# Fitting an antibody to a Patescibacteria nucleotidyltransferase

Near the end of a helix in this nucleotidyltransferase from the Patescibacteria group, a phenylalanine offers its broad, oily ring to an antibody Fv. The starting design gathers VH side chains around that ring, while both VH and VL reach a neighboring loop. All structures here are computed, and each effect on binding is a judgment drawn from a model's assessment of the predicted interface, with nothing measured.

Target sequence: MNEIIASFGKSLQRLEEVLQVQKTIIARDAAIQRFEFTVELAWKSIQQFLRVQNIVCRSPKQCLEEAFKFGLVADNPLWLKMMEDRNLTVHTYNEETAEKIYSHLKDYLEPLGELREKLEKTTG

Starting design: VH: QVQLVQSGAEVKKPGSSVKVSCKASGGNFSYNSISWVRQAPGQGLEYLGWIIPLRGRTKYNEKFKGRVTITADKSTSTAYMELSSLRSEDTAVYYCARIVFERKKGEERDYWGQGTMVTVSS VL: DVVMTQSPLSLPVTLGQPASISCRSSQSLVDDDGDSYLYWFQQRPGQSPRRLIYKASNRDSGVPDRFSGSGSGTDFTLKISRVEAEDVGVYYCMQNYESLPTFGQGTKLEIK

Predicted complex (target, then binder):
């Protein structure tokens, strides 16, 4: 198991934990921050996994497309929605955007969890 | 631990085809690429192509102009390399390999078959 | 196609002396993360190849400390600090920056 995949798993666990805490502005903002980091680690984990399989991808979108072709992820529209929400956290952040993103985060746990399981099975 | 066992040596006439097998044990056959590399006598290593068994995705060295076909049978964990329209310059040892390019320091390594000598002579 | 060029192609060395093998690629092998996708293999007489170095400078498990890799971008070096009898064989560099890997010509190391 490599360091990026292990970090992805830890980050996802931290995201899961904060989403079970009673919502406050502090808990919401922590959840969004953990989400941003988790999504970054998810696509980097995909990139590294595919690289070992001789598949080169160099952007989050390209790596998701290649992961789908490989059979690492399902064709789930939540993946693109995740990337859109992550981009919003980086470029445009206000209370309205924060509430919208927060409301989506629990839905993302399933596809992220499935990816973690697939990566752990295939790496060993 | 991964182990790759190849089929035995072959003697072929020019213009014919050869199909070399590579049976894998250990590891996850479907999710890991199998590479094919050859080495003519006294010469260096030459990469032929790879396959990812899960969905049969392949990549080939253009030098061979469609003469190489790589396939995999997931039910037997066996990869195959077929080279058609054989020429005397195709005489070589053919290797299958799982070239793992590091996922974690000290836990990943390459695995190579024992090689299959293919001799093309009239 | 990424062309890998090794020098020297033949390397006679006295036991206990250092050896150095050069590898040059026709294009940069550096990824966005700063890693160089350059690998070194050893093939002892009569054996299948074995990886020694991954990503330019990282030794595989079980590879003796006397082997080291260096370089980045297009110019890479494999060094053996003190050549031993079991080091006889052919050494190859290989790139895995593009989807289809390519090998250098090989360097035959012999004891003189």
């Amino acid at each position: 198991m490599n360091e990026i995949i292990a970090s992805f798993g830890k980050s996802l666990q931290r995201l899961e934990e904060v989403l079970q805490v009673q919502k406050t502005i502090i808990a919401r903002d922590a959840a969004i921050q953990r989400f941003e980091f988790t999504v970054e680690l998810a696509w980097k984990s995909i990139q590294q996994f595919l690289r070992v399989q001789n598949i080169v991808c160099r952007s989050p979108k390209q790596c998701l497309e290649e992961a789908f072709k490989f059979g690492l992820v399902a064709d789930n529209p939540l993946w693109l929605k995740m990337m859109e929400d992550r981009n919003l956290t980086v470029h445009t952040y206000n209370e309205e955007t924060a509430e919208k993103i927060y409301s989506h985060l629990k839905d993302y746990l399933e596809p992220l969890g499935e990816l973690r399981e697939k990566l752990e099975k295939t790496t060993g | 631990q991964v182990q790759l066992v190849q089929s035995g040596a072959e003697v072929k006439k020019p213009g014919s085809s050869v199909k070399v097998s590579c049976k894998a044990s250990g590891g996850n056959f479907s999710y890991n690429s199998i590479s094919w590399v050859r080495q003519a006598p006294g010469q260096g290593l030459e990469y032929l192509g790879w396959i990812i068994p899960l969905r049969g995705r392949t990549k080939y060295n253009e030098k061979f102009k469609g003469r190489v076909t790589i396939t995999a049978d997931k039910s037997t964990s066996t990869a195959y390399m077929e080279l058609s329209s054989l020429r005397s310059e195709d005489t070589a040892v053919y290797y299958c390999a799982r070239i793992v390019f590091e996922r974690k320091k000290g836990e990943e390594r390459d695995y190579w078959g024992q090689g299959t000598m293919v001799t093309v002579s009239s | 196609d990424v062309v890998m060029t090794q020098s020297p192609l033949s390397l006679p060395v006295t036991l206990g002396q250092p050896a150095s093998i050069s590898c040059r690629s026709s294009q940069s092998l550096v990824d966005d993360d700063g890693d160089s996708y350059l690998y070194w293999f050893q093939q002892r007489p009569g054996q299948s190849p074995r990886r020694l170095i991954y990503k330019a400078s990282n030794r595989d498990s079980g590879v003796p400390d006397r082997f080291s890799g260096s370089g980045s971008g297009t110019d890479f070096t494999l060094k053996i600090s003190r050549v031993e009898a079991e080091d006889v064989g052919v050494y190859y560099c290989m790139q895995n920056y593009e989807s289809l890997p390519t090998f250098g010509q090989g360097t035959k190391l012999e004891i003189k």

Residues are numbered sequentially along each chain, without an antibody numbering scheme. Binder residues are labeled VH or VL. Each candidate is built on, and compared with, the baseline, meaning the best design so far.

## Around target Arg58 and Phe70

The first candidate changes VL Tyr97 to Phe, in CDR-L3, where the tyrosine lies against target Arg58. Computed binding goes down sharply. No reliable pose emerges, so there are no new contacts to inspect. Phenylalanine keeps the ring and lacks only the hydroxyl, which suggests that the polar tip matters, although the starting contacts do not show why.

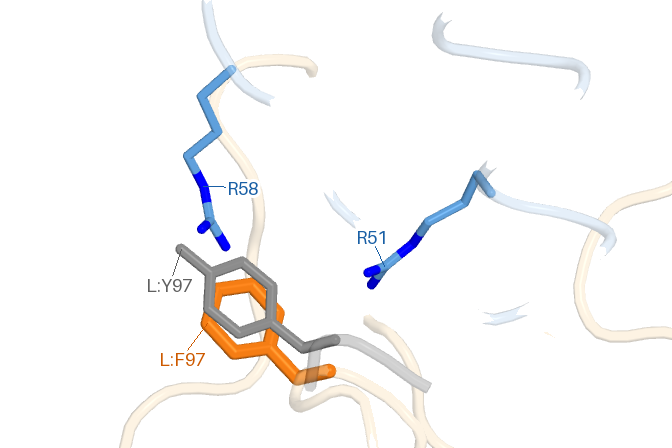
VL Tyr97 to Phe beside target Arg51 and Arg58, with the old side chain in gray, the new one in orange and target residues in blue. These views use one predicted model apiece and draw its polar contacts as dashes; some don't hold up in repeat predictions, and the text doesn't count them.

In CDR-H1, the next change is VH Tyr31 to Leu. The tyrosine rests on target Phe70 and Thr122. This candidate is expected to be a much weaker binder, and its position on the target becomes uncertain. Leucine is hydrophobic too, but its branched shape may be a poor substitute for a long, flat ring.

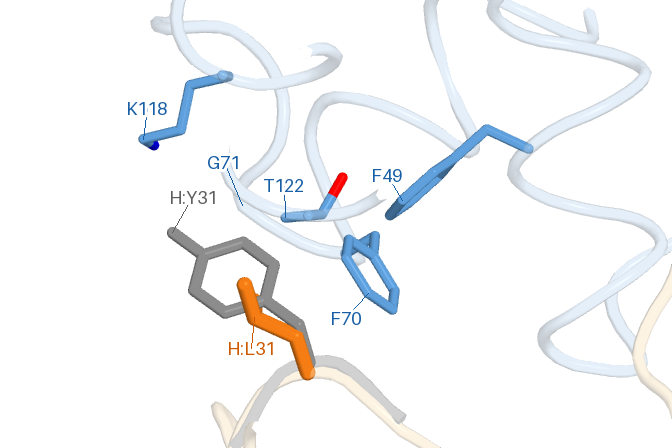
VH Tyr31 to Leu, with target Phe49, Phe70, Lys118 and Thr122.

CDR-H2 also meets the target's phenylalanine. There, VH Ile52 to Glu replaces a side chain that touches target Ile55 and Phe70. The change is predicted to be very harmful, leaving no dependable picture of the complex. A likely reason is the cost of drawing a charged group out of water and setting it between nonpolar residues.

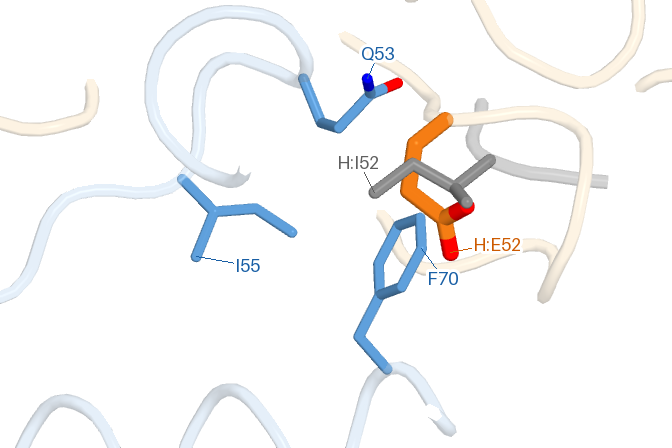
VH Ile52 to Glu, with target Gln53, Ile55 and Phe70.

## Along the target's Asn54 loop

VL Ser99 to Leu alters a CDR-L3 residue that only grazes target Asn54 and Val56. The candidate is predicted to bind far more weakly. The model cannot place it with any certainty, so the cause is a guess: leucine may crowd the loop, and its side chain cannot form hydrogen bonds.

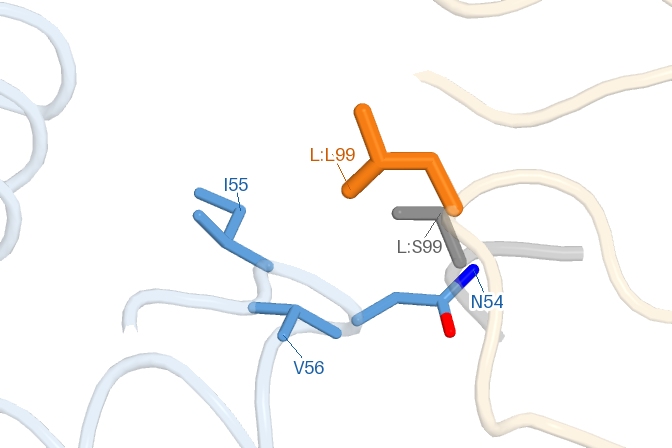
VL Ser99 to Leu, with target Asn54, Ile55 and Val56.

Still working from the starting design, the next candidate changes VH Ser33 to Val. This serine makes a backbone hydrogen bond with target Gln53. Computed binding drops steeply, and no clear binding arrangement remains. Valine has the same backbone groups, but its branched side chain may keep them from approaching closely enough.

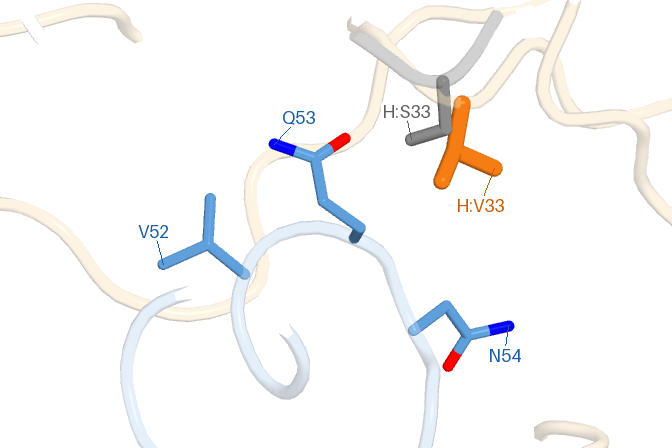
VH Ser33 to Val, with target Val52, Gln53 and Asn54.

VL Asn96 also makes a backbone hydrogen bond, in its case with target Arg51. Changing VL Asn96 to His is predicted to be helpful, and this candidate becomes the baseline. Histidine keeps the bond and adds packing against target Arg51 and Asn54. Elsewhere, VH Arg98 gains a hydrogen bond to the backbone of target Val52, and VL Ser99 bonds to the backbone of target Asn54 and Val56. The flat, polar ring probably fills space while helping its neighbors settle against the loop.

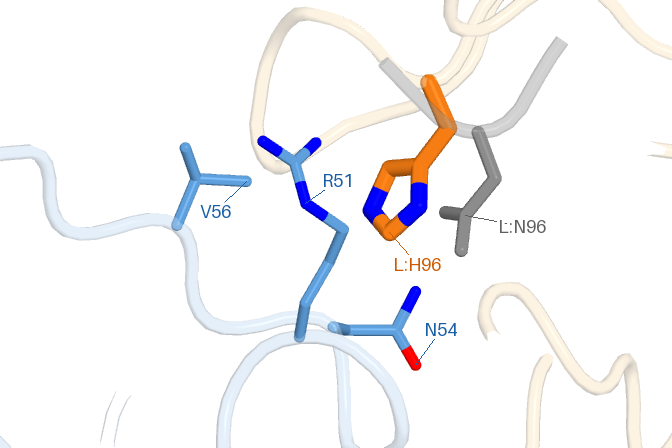
VL Asn96 to His, with target Arg51, Asn54 and Val56.

On this baseline comes VH Ser33 to Tyr. Besides its backbone bond, the serine now lies against target Gln53 and hydrogen bonds with target Asn54. A far weaker binder is expected, with no trustworthy pose to examine. Tyrosine offers a hydroxyl, but holds it much farther out. Together with the valine result, this suggests a tight space suited to a small polar residue.

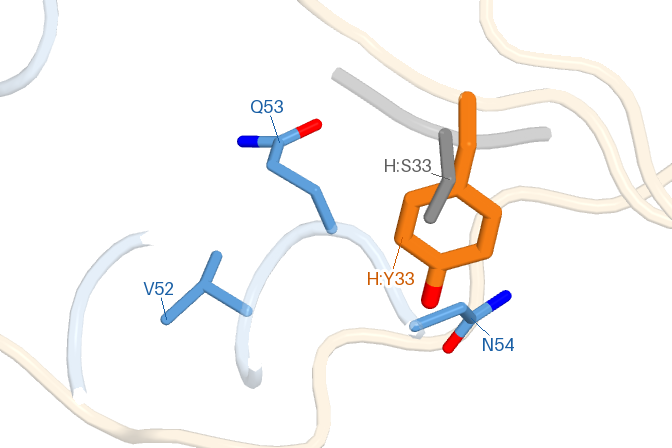
VH Ser33 to Tyr, with target Val52, Gln53 and Asn54.

## The flanks of target Phe70

One candidate combines VH Ile52 to Leu, VH Arg57 to Asn and VL Tyr37 to Leu. In the baseline, the isoleucine touches target Gln53, Ile55 and Phe70. The arginine forms a salt bridge with target Glu66 while sitting near the like charge of target Lys69, and the tyrosine leans on target Arg51. Together the changes are predicted to be strongly harmful, and the complex is left poorly defined. Losing the salt bridge, removing the ring or reshaping the hydrophobic contact could each contribute, but their effects cannot be separated.

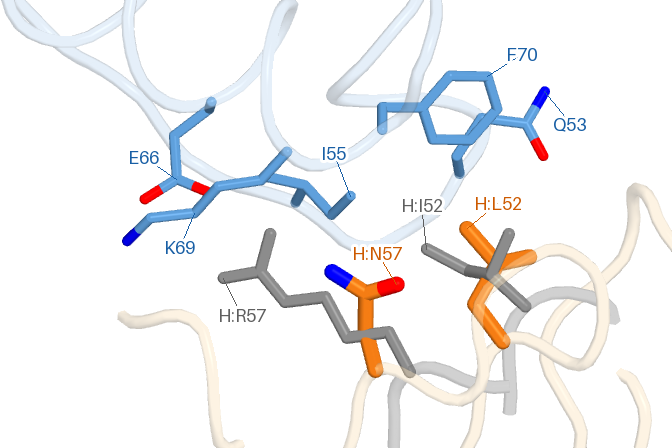
VH Ile52 to Leu and VH Arg57 to Asn, with target Gln53, Ile55, Glu66, Lys69 and Phe70.

VH Tyr31 to Thr replaces a ring that now contacts target Phe49, Phe70 and Thr122. Computed binding goes down, so the tyrosine stays. Threonine only brushes target Gln53, Phe70 and Thr122. VL Asp32 gains a salt bridge with target Lys44, but VH Leu54 loses its packing on target Phe70 and VH Arg98 loses its bond to target Val52. Since neither leucine nor threonine stands in for tyrosine, this patch appears to favor the reach of an aromatic ring.

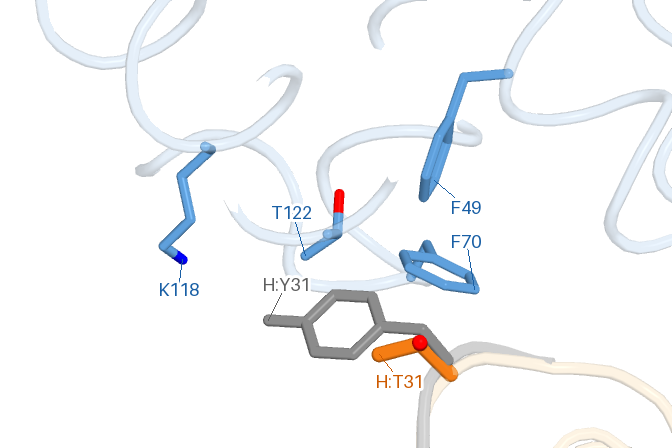
VH Tyr31 to Thr, with target Phe49, Phe70, Lys118 and Thr122.

## CDR-H3 and its surroundings

VH Ile99 to Val trims one carbon from a residue in glancing contact with target Val52. The candidate is predicted to bind more tightly and takes over as the baseline. The pose shifts, and the shorter side chain now nestles against target Val52. New packing joins VH Tyr31 to target Lys118, VH Trp50 to target Ile55 and VH Phe101 to target Gln48. In exchange, VH Ile52 leaves target Gln53, VH Glu102 leaves target Gln48, and the VH Arg98 hydrogen bond disappears. Removing a little bulk may let the whole Fv seat more comfortably.

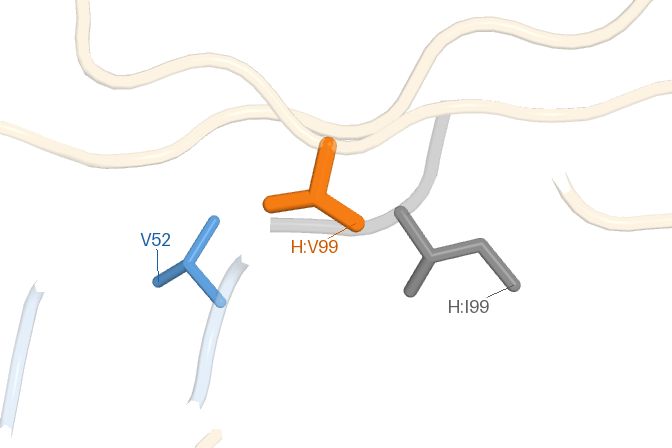
VH Ile99 to Val beside target Val52, with the old binder laid onto the new pose.

Farther along the loop, VH Glu102 to Asn removes a charge from a residue that just reaches the target's last residue, Gly124. Computed binding is essentially unchanged, and the baseline keeps its glutamate. Asparagine makes the same faint contact, while VH Phe101 loses packing on target Gln48 and Val52, as does VH Arg103 on target Gly124. Neither the charge nor those contacts seem decisive.

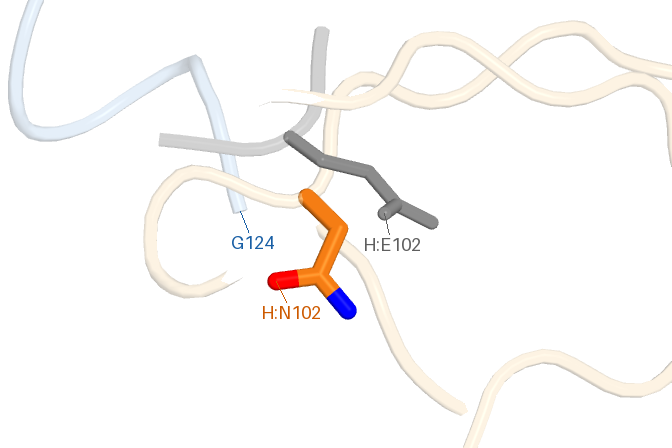
VH Glu102 to Asn, with target Gly124.

The next candidate brings together VH Ile52 to Val, VH Val100 to Ile and VL Pro101 to Ser. Beforehand, VH Ile52 sits against target Ile55 and Phe70, VH Val100 has no consistent target contact, and VL Pro101 skims target Asn54. This combination is expected to be a stronger binder, and all three changes enter the baseline.

VH Val52 still touches target Phe70, while the other two new residues make no lasting contact with the target. VH Ser35 gains a hydrogen bond to target Asn54, VL His96 regains packing on target Arg51, and VH Trp50 loses target Ile55. The benefit may come from a subtle resettling around the target loop, though no single change can take the credit.

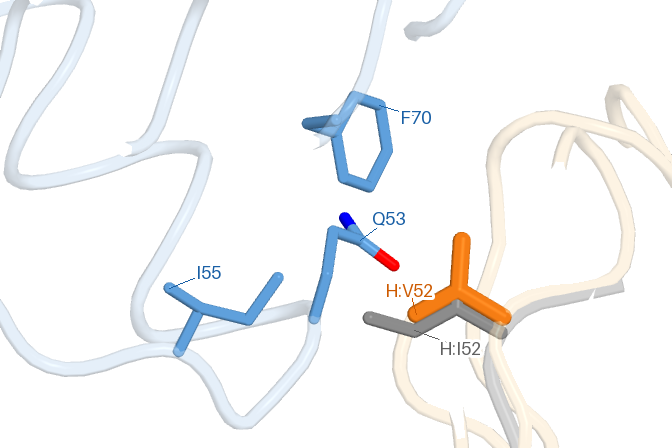
VH Ile52 to Val, with target Gln53, Ile55 and Phe70.

## The target's chain ends and Gly71

VH Arg103 to His alters a residue whose backbone hydrogen bonds to the backbone at both ends of the target, Met1 and Gly124. The change is predicted to be harmful and is not kept. Histidine has no persistent contact with the target. VH Trp50 picks up target Ile55 and VH Glu102 picks up target Val52, but VH Tyr31, Ser35 and Val99 lose their respective contacts with target Phe49, Asn54 and Val52. The arginine may help hold CDR-H3 in a shape that allows backbone pairing.

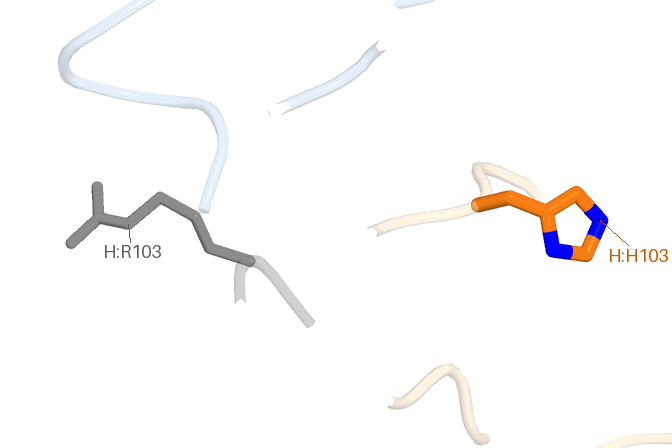
VH Arg103 to His, with the old binder laid onto the new pose and no target residue near enough to draw.

Back in CDR-H2, VH Leu54 to Trp enlarges a side chain resting on target Phe70 and Gly71. This candidate is predicted to bind more weakly, so leucine remains. Despite its size, tryptophan makes only light contact with either residue, and VH Tyr31 loses its packing on target Phe49. The rigid double ring probably cannot tuck in where leucine does.

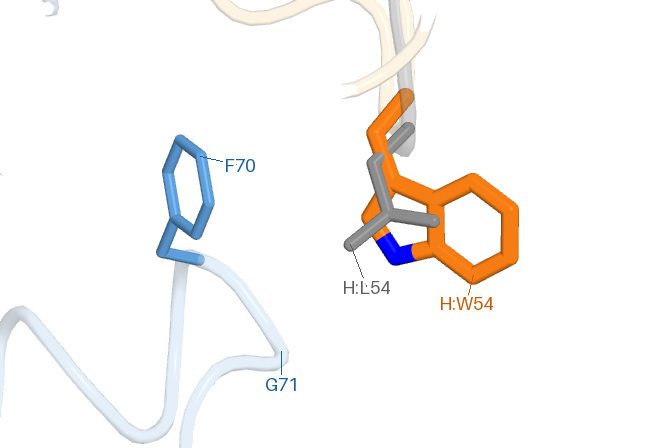
VH Leu54 to Trp, with target Phe70 and Gly71.

## The whole interface

The best design overall carries VH Ile52 to Val, VH Ile99 to Val, VH Val100 to Ile, VL Asn96 to His and VL Pro101 to Ser. It is predicted to bind far more tightly than the starting design, with a well-defined modeled interface.

Final design: VH: QVQLVQSGAEVKKPGSSVKVSCKASGGNFSYNSISWVRQAPGQGLEYLGWIVPLRGRTKYNEKFKGRVTITADKSTSTAYMELSSLRSEDTAVYYCARVIFERKKGEERDYWGQGTMVTVSS VL: DVVMTQSPLSLPVTLGQPASISCRSSQSLVDDDGDSYLYWFQQRPGQSPRRLIYKASNRDSGVPDRFSGSGSGTDFTLKISRVEAEDVGVYYCMQHYESLSTFGQGTKLEIK

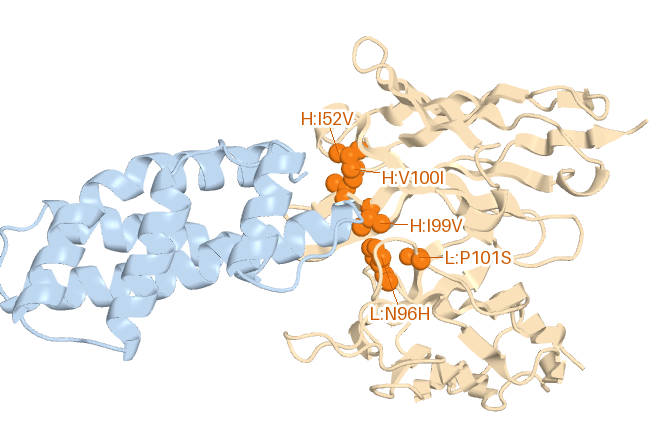
The final complex, with the target in pale blue, the binder in pale orange and side chains that differ from the start as orange spheres.

Around target Phe70, the predictions favor an aromatic ring at VH 31 and moderately sized aliphatic residues at VH 52 and 54. Arginines border this patch, with VH Arg55 bonding to the backbone of target Phe68 and Lys69, and VH Arg57 pairing with target Glu66.

From target Arg51 to Arg58, they favor a close, largely polar fit: small serines at VH 33 and VL 99, histidine at VL 96, and tyrosine with its hydroxyl at VL 97. VL Asp31 supplies a negative charge for both target arginines. In CDR-H3, a compact valine at VH 99 suits target Val52, and arginine is preferred to histidine at VH 103, where the loop meets the target's ends.

The predictions argue against putting a negative charge in the hydrophobic patch, enlarging those serines, stripping down the contact tyrosines or placing a bulky ring at VH 54. On this surface, they favor side chains that match the available space, even when that means a smaller one.